Biochemist: The target is a DUF504 domain-containing protein from Nitrososphaerota.

Target sequence: MARKGRLEEIFSKALYADDAALYSVSYRDFENIVEVSLPEFVSLSENLQVIPQNRIVLVKKGNQILYRKHGY

Starting nanobody: QVQLVESGGGLVQAEGSLRLSCLVSGDISGSFSAGWYRQAPGKQREFVARISSSGFTIYADSVRGRFTISKDNSKKTLYLQMGSLQPEDTAVYYCRLGWYEDYWGQGTQVTVSS

The predicted pose of the binder on its target:
């Protein structure tokens, strides 16, 4: 399964075709899981460039899980 | 090669303030991304705050509103202004450069007395 392509599709829809502020991203920072809004994640990651993609563990829109990293 | 040196720790009374510094030396230029972490006795190291290369900041819930992360790109220095300190903030504080685990400082002890 091409899970990495799914993240790119989710982010593209959220940023360009939907209200990005309704989305949250959970990512691993050292030993903590940190949850931020998608606009905050874009700012933190320098437009998705500087955070290794395998650090993303969960993406939600409201209560709807759109992506969950296998094993989480 | 990059080296990180934390300073500014010490003993402070509850409700007090303290400012930590982290000097980044070595072959970096321009803006940088960095964060502060802390480790209390018997606990795992935890995230405190991070600042992106462009200056965007995020904080752990436990410190939001009390701590302020900042940096000075020209001095290659990261700061953590800690206010309204409580005994549970007692820990060794570490700075970390970037998003990779290879660039840590040696830590500076902060002790908050009640």
């Amino acid at each position: 399964m091409a899970r990495k392509g799914r993240l790119e599709e989710i982010f593209s829809k959220a940023l360009y075709a939907d209200d990005a502020a309704l989305y949250s991203v959970s990512y691993r920072d050292f030993e903590n899981i940190v949850e931020v809004s998608l606009p905050e994640f874009v700012s933190l990651s320098e437009n998705l460039q500087v955070i290794p993609q395998n650090r993303i563990v969960l993406v939600k829109k409201g209560n709807q899980i759109l992506y969950r990293k296998h094993g989480y | 090669q990059v080296q990180l040196v934390e300073s500014g720790g010490g003993l402070v009374q509850a409700e007090g303030s303290l400012r930590l510094s982290c000097l980044v030396s070595g072959d970096i230029s321009g803006s940088f991304s960095a964060g502060w972490y802390r480790q209390a006795p018997g606990k795992q190291r935890e995230f405190v705050a991070r600042i992106s290369s462009s200056g965007f900041t995020i904080y752990a819930d436990s410190v939001r509103g009390r701590f302020t992360i900042s940096k000075d790109n020209s001095k290659k220095t990261l700061y953590l202004q800690m206010g309204s300190l409580q005994p549970e903030d007692t820990a060794v504080y570490y700075c970390r450069l970037g998003w990779y685990e290879d660039y840590w400082g040696q830590g500076t002890q902060v002790t908050v007395s009640s």

Structural biologist: All the structures and effects here come from prediction, not measurement, and real binding may differ.

Biochemist: Numbering sequentially along each chain, the first nanobody mutant combines serine 52 to tryptophan and phenylalanine 56 to threonine in CDR2 with tryptophan 99 to valine in CDR3. On the target, Ser52 touches Leu44, Phe56 covers Glu40, Ser43 and Leu44, and Trp99 lies against Tyr27, Asp29, Leu44, Val50 and Ile51. Do these mutations weaken binding?

Structural biologist: Yes, they are predicted to, and no reliable complex emerges. Losing two aromatic side chains may strip away nonpolar contact, though the mutations can't be judged separately. The starting design remains the incumbent.

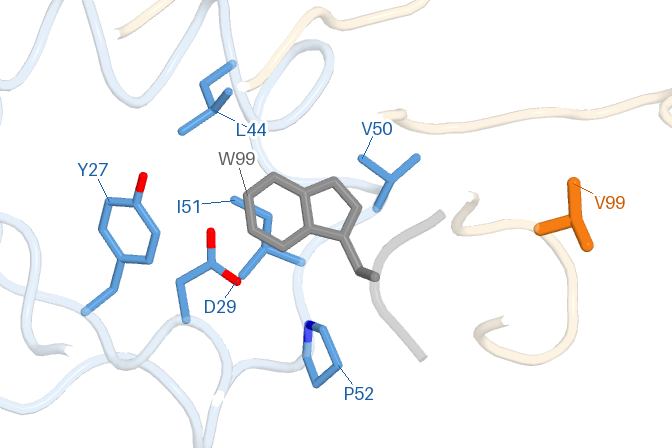
Tryptophan 99 to valine, overlaid on the earlier pose near target Tyr27, Leu44 and Val50, with the old side chain gray, the new orange and target residues blue. Throughout, dashed lines are the polar contacts of just the one model drawn; the text goes by what most predictions agree on, which may be fewer bonds.

Biochemist: Next come serine 52 to aspartate, serine 54 to proline and isoleucine 58 to threonine, all in CDR2. Ser52 and Ile58 touch the target's Leu44, while Ser54 grazes its Ser43 and Glu46. Is this a poorer binder than the incumbent?

Structural biologist: Yes, a poorer predicted binder, with no clear placement. Aspartate might repel the target's Glu46, proline might distort the loop, and threonine offers less nonpolar surface.

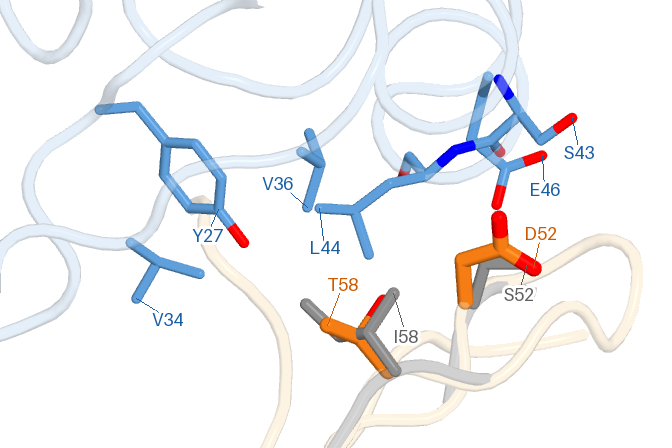
Serine 52 to aspartate and isoleucine 58 to threonine, overlaid on the earlier pose near target Leu44 and Glu46.

Biochemist: In CDR3, take arginine 96 to lysine, tyrosine 100 to aspartate and glutamate 101 to aspartate. Arg96 forms a salt bridge with the target's Asp29 but sits near its like-charged Arg55, Tyr100 rests on its Pro52, and Glu101 has no consistent partner. Does recognition improve?

Structural biologist: Yes, predicted recognition improves greatly, and this becomes the incumbent. Lys96 keeps the salt bridge and the nearby like charge, while Asp100 gives up the proline contact. Asp101 now touches the target's Phe30 and pairs with its Arg55. That pairing plausibly helps, but the three mutations share the credit.

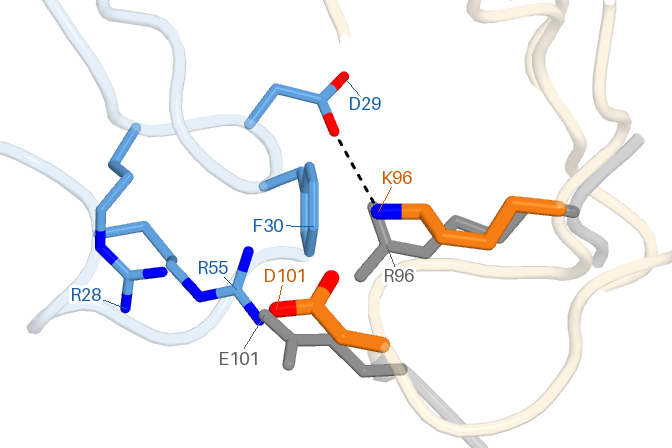
Arginine 96 to lysine and glutamate 101 to aspartate, with target Asp29, Phe30 and Arg55.

Biochemist: In this incumbent, Ser54 hydrogen-bonds to the target's Glu46. What happens with serine 54 to arginine?

Structural biologist: Nothing much; predicted binding is roughly unchanged, so the incumbent stays. Arg54 only brushes Glu46, whose hydrogen bond from the nanobody's Ser52 is replaced by one from Ser53. An opposite charge nearby doesn't guarantee a salt bridge.

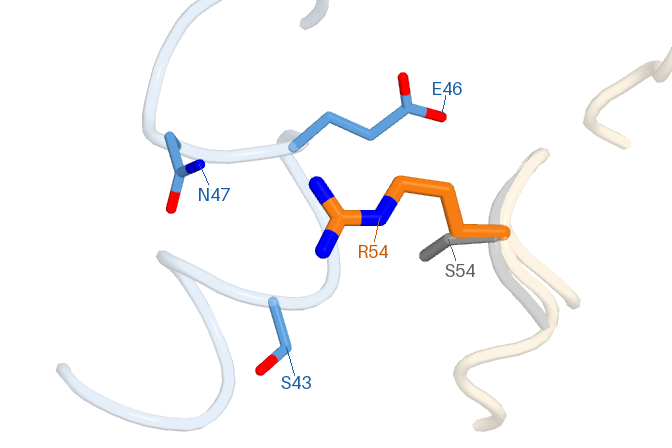
Serine 54 to arginine, with target Ser43, Glu46 and Asn47.

Biochemist: Consider serine 52 to tyrosine, serine 54 to threonine and lysine 96 to arginine. Both serines hydrogen-bond to the target's Glu46, and Lys96 pairs with its Asp29. Does this tend to improve or spoil binding?

Structural biologist: It is expected to spoil it badly, leaving no dependable binding mode. Tyrosine may crowd a site that held a small serine, but the other mutations could contribute.

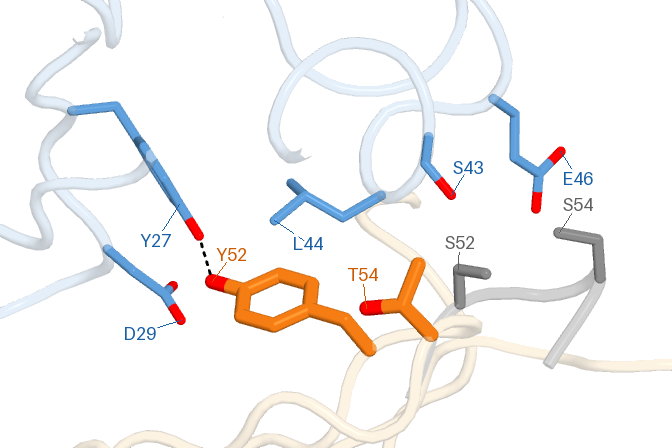
Serine 52 to tyrosine and serine 54 to threonine, near target Ser43, Leu44 and Glu46.

Biochemist: Ser33, in CDR1, has no lasting contact with the target. Does serine 33 to arginine weaken binding?

Structural biologist: No, it strengthens predicted binding and gives us a new incumbent. Arg33 forms a salt bridge with the target's Glu46 and leans on its Val50, and the nanobody's Ser53 gains a hydrogen bond to Glu46. Arginine's reach and charge seem to outweigh the losses: the nanobody's Arg50 lets go of target Asp29 and Leu44, and its Ser52 eases off Leu44.

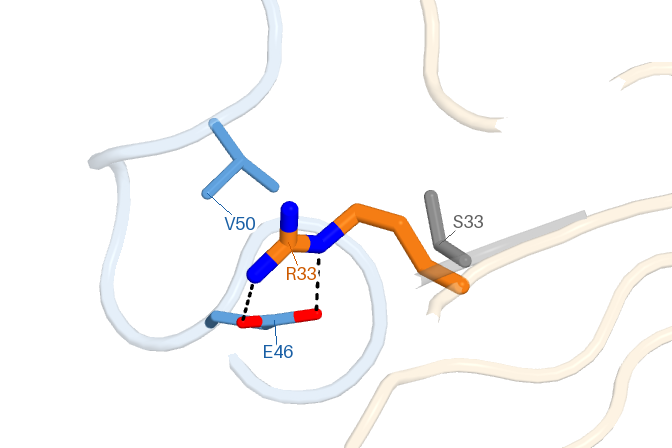
Serine 33 to arginine, with target Glu46 and Val50.

Biochemist: Ile58 sits against the target's Leu44. Does isoleucine 58 to methionine make a poorer binder?

Structural biologist: Yes, a much poorer one in the prediction, which can't settle on an arrangement. Both residues are hydrophobic, so isoleucine's compact, branched shape may matter.

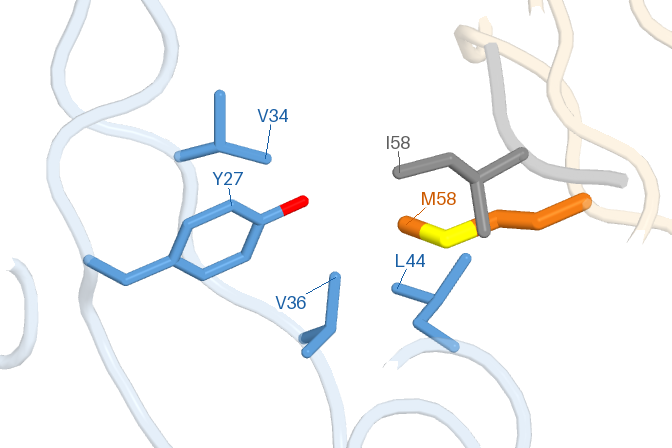
Isoleucine 58 to methionine, among target Tyr27, Val34, Val36 and Leu44.

Biochemist: Phe56 lies across the target's helix at Glu40, Ser43 and Leu44. Does phenylalanine 56 to glutamine improve recognition?

Structural biologist: No, modelled recognition worsens sharply, and the docking becomes uncertain. A flexible amide probably can't replace a flat, nonpolar ring on that helix.

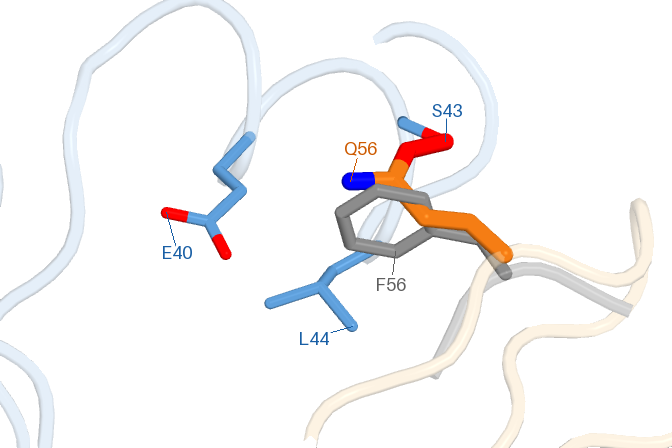
Phenylalanine 56 to glutamine, with target Glu40, Ser43 and Leu44.

Biochemist: Asp101 touches the target's Phe30 and pairs with its Arg55. What happens with aspartate 101 to tyrosine?

Structural biologist: Predicted binding gets far weaker, with no trustworthy complex. Tyrosine adds bulk and removes the negative charge, which may have eased the repulsion between the nanobody's Lys96 and the target's Arg55.

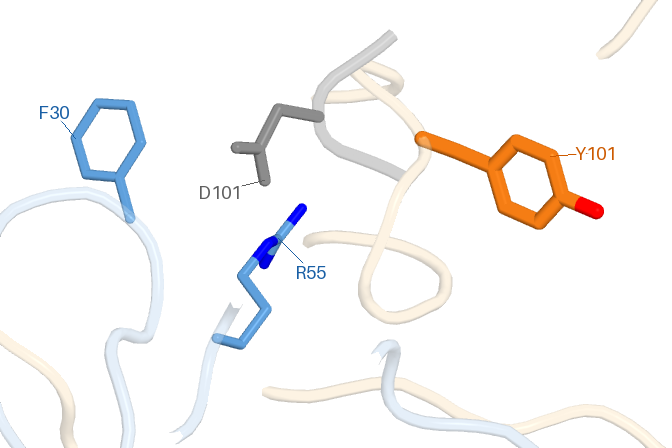
Aspartate 101 to tyrosine, with target Phe30 and Arg55.

Biochemist: Lys96 bridges to the target's Asp29, close to its Arg55. Does lysine 96 to arginine, by itself, tend to help or hurt?

Structural biologist: It is predicted to hurt. The salt bridge survives, but the nanobody's Asp101 stops touching target Phe30, and its Phe47 loses close packing with target Asn32. The broader arginine head may disturb the surrounding fit, so lysine stays.

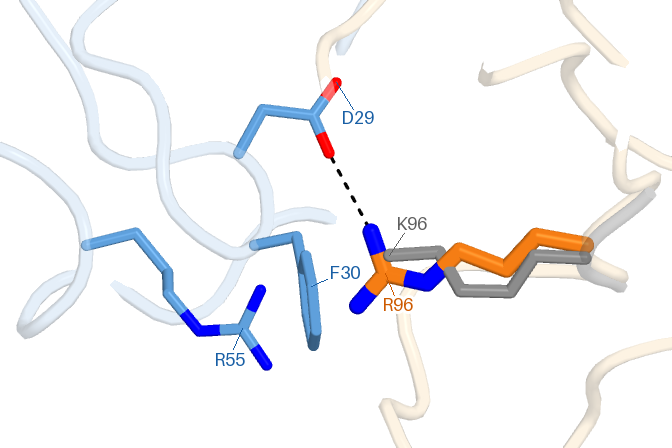
Lysine 96 to arginine, with target Asp29, Phe30 and Arg55.

Biochemist: Now arginine 33 to serine, aspartate 100 to phenylalanine and aspartate 101 to glutamate. Arg33 pairs with the target's Glu46 and Asp101 with its Arg55, while Asp100 has no regular partner. Do these weaken binding?

Structural biologist: Yes, severely, according to the prediction, and the nanobody's position is unresolved. Removing one salt bridge while perhaps displacing another could explain it; the phenylalanine's part is unknown.

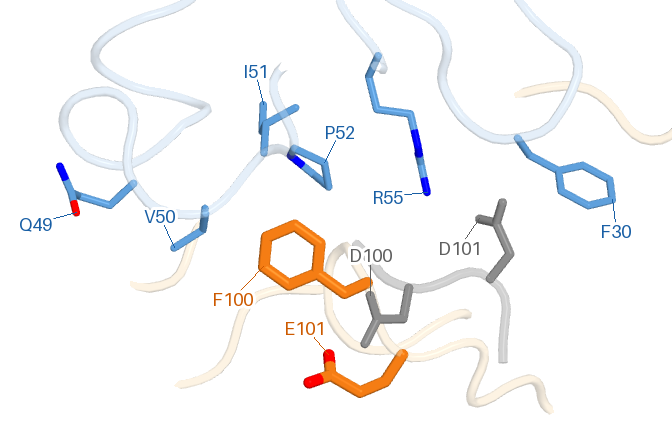
Aspartate 100 to phenylalanine and aspartate 101 to glutamate, overlaid on the earlier pose near target Phe30, Pro52 and Arg55.

Biochemist: Trp99 nestles among the target's Tyr27, Asp29, Leu44, Val50 and Ile51, with a backbone hydrogen bond to its Arg55. Is the tryptophan 99 to tyrosine mutant a poorer binder?

Structural biologist: Yes, it is computed to be far poorer, without a convincing placement. A single ring probably can't fill this largely hydrophobic site as tryptophan's fused rings do.

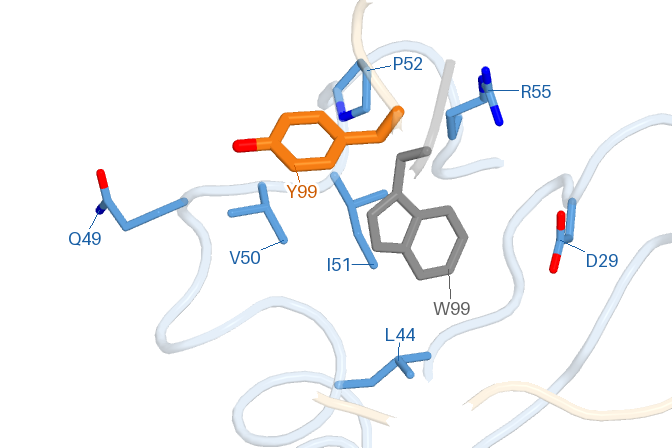
Tryptophan 99 to tyrosine, overlaid on the earlier pose near target Leu44, Val50 and Ile51.

Biochemist: Take arginine 50 to methionine, serine 52 to glycine and phenylalanine 56 to glutamine. Arg50 and Ser52 now only skim the target around Leu44, while Phe56 covers its helix. Does recognition improve?

Structural biologist: No, predicted recognition is much worse, and no firm arrangement appears. Glutamine 56 was very damaging alone, so we learn little about the other two.

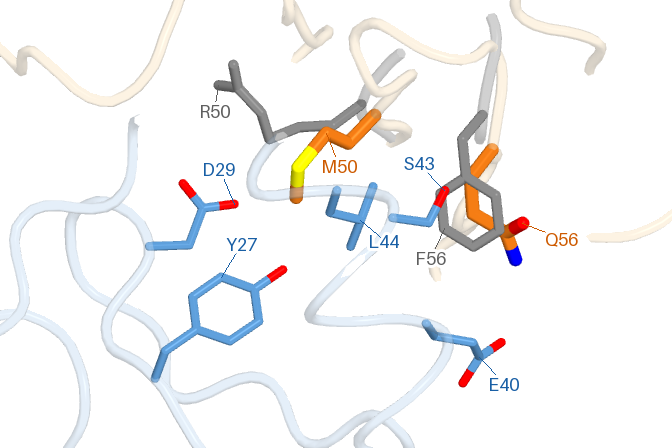
Arginine 50 to methionine and phenylalanine 56 to glutamine, near target Asp29, Glu40 and Leu44.

Biochemist: At that same contact with the target's Glu40, Ser43 and Leu44, what happens with phenylalanine 56 to histidine?

Structural biologist: Expected binding falls steeply, and the complex is poorly defined. A ring alone seems insufficient; histidine's is smaller and more polar.

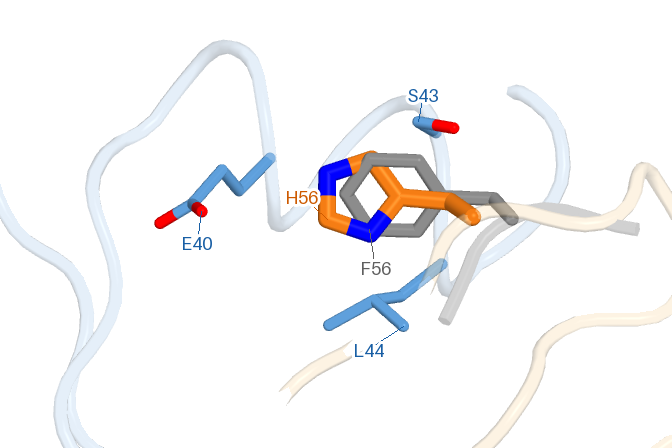
Phenylalanine 56 to histidine, with target Glu40, Ser43 and Leu44.

Biochemist: Ser52 lightly touches the target's Ser43, Leu44 and Glu46. Does serine 52 to valine tend to improve or spoil binding?

Structural biologist: It spoils predicted binding considerably. Yet Val52 fits against the target's Leu44 and Glu46, and the nanobody's Arg50 regains its salt bridge to target Asp29. The contacts don't explain this loss.

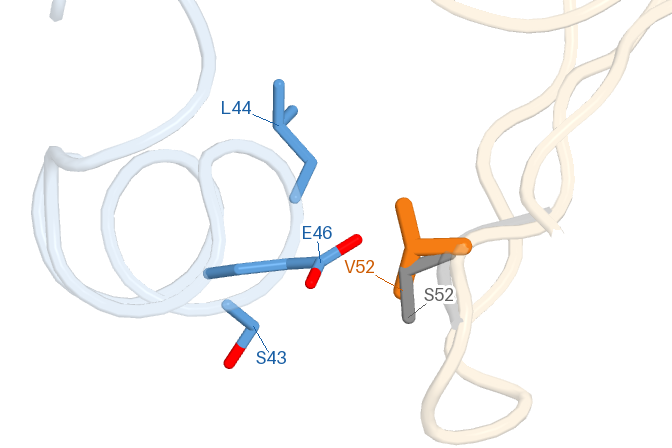
Serine 52 to valine, with target Ser43, Leu44 and Glu46.

Biochemist: Returning to Phe56 on the target's helix, does phenylalanine 56 to tyrosine weaken binding?

Structural biologist: Yes, in the prediction, though less than glutamine or histidine. Tyr56 still meets the target's Glu40, Ser43 and Leu44. The six-membered ring seems to preserve the fit, while the added hydroxyl may be awkward to accommodate.

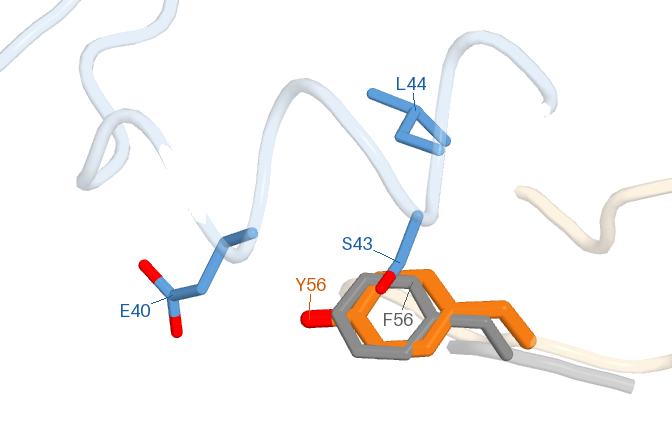
Phenylalanine 56 to tyrosine, with target Glu40, Ser43 and Leu44.

Biochemist: Next are arginine 33 to tyrosine, serine 52 to lysine and lysine 96 to serine. Arg33 and Lys96 pair with the target's Glu46 and Asp29 respectively, and Ser52 grazes its Leu44. Is this a poorer binder?

Structural biologist: Yes, a far poorer predicted binder, whose orientation is unclear. Both salt bridges lose their positive partner, and lysine may be too large at 52.

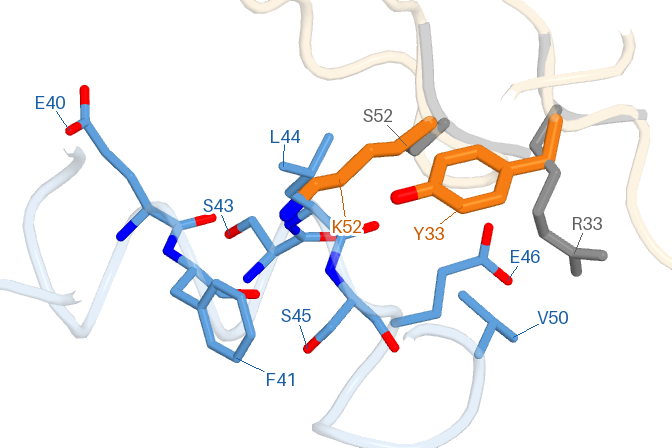
Arginine 33 to tyrosine and serine 52 to lysine, overlaid on the earlier pose near target Leu44, Glu46 and Val50.

Biochemist: Consider arginine 33 to serine, isoleucine 58 to valine and aspartate 101 to glutamate. These residues currently engage the target's Glu46, Leu44 and Arg55 respectively. Does recognition improve?

Structural biologist: No, modelled recognition worsens greatly. Val58 touches the target's Val36 and Leu44, and the nanobody's Arg50 returns to target Asp29 and Leu44. But Ser33 and Glu101 find no stable partners, and Lys96 loses its bridge to Asp29. The lost charge pairs are the likelier cause, though valine isn't tested alone.

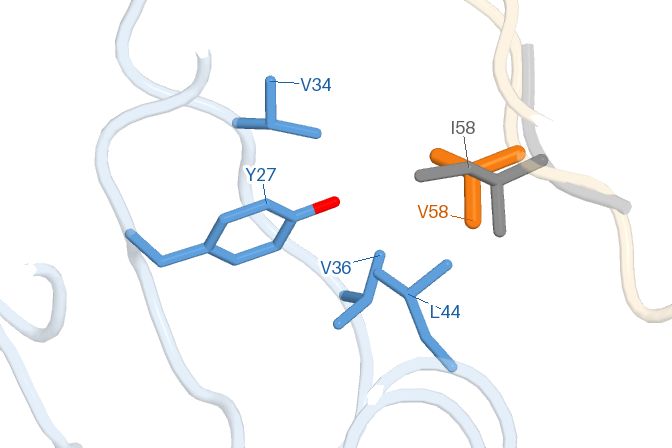
Isoleucine 58 to valine, among target Tyr27, Val34, Val36 and Leu44.

Biochemist: Which design comes out best overall?

Structural biologist: The one carrying serine 33 to arginine, arginine 96 to lysine, tyrosine 100 to aspartate and glutamate 101 to aspartate. It is predicted to bind far better than the start, with moderate confidence in the interface.

Final nanobody: QVQLVESGGGLVQAEGSLRLSCLVSGDISGSFRAGWYRQAPGKQREFVARISSSGFTIYADSVRGRFTISKDNSKKTLYLQMGSLQPEDTAVYYCKLGWDDDYWGQGTQVTVSS

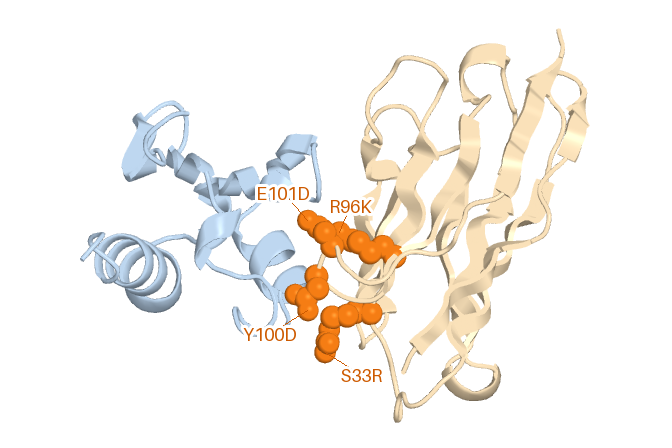
The final complex, with the target pale blue, the nanobody pale orange and side chains that differ from the start as orange spheres.

Biochemist: So what does this target want from a binder?

Structural biologist: The predictions favor precisely shaped hydrophobic side chains around the target's Leu44: tryptophan at nanobody position 99, phenylalanine at 56 and isoleucine at 58. Around them they favor charge pairs, with Arg33 reaching target Glu46, Lys96 meeting target Asp29, and Asp101 facing target Arg55. The nanobody's Ser53 adds hydrogen bonds to Glu46.

The framework, never varied here, also contributes in the model. Its Tyr37 hydrogen-bonds to target Asp29, Arg45 and Trp104 contact target Phe30, and Phe47 meets target Asn32 and Val34.

The predictions argue against more polar residues at 56, smaller ones at 99, methionine at 58, tyrosine at 101 and replacing Ser52, although only valine was tried there alone. Position 54 tolerates arginine without gain. Even lysine 96 to arginine lowers predicted binding, so shape appears to matter alongside charge.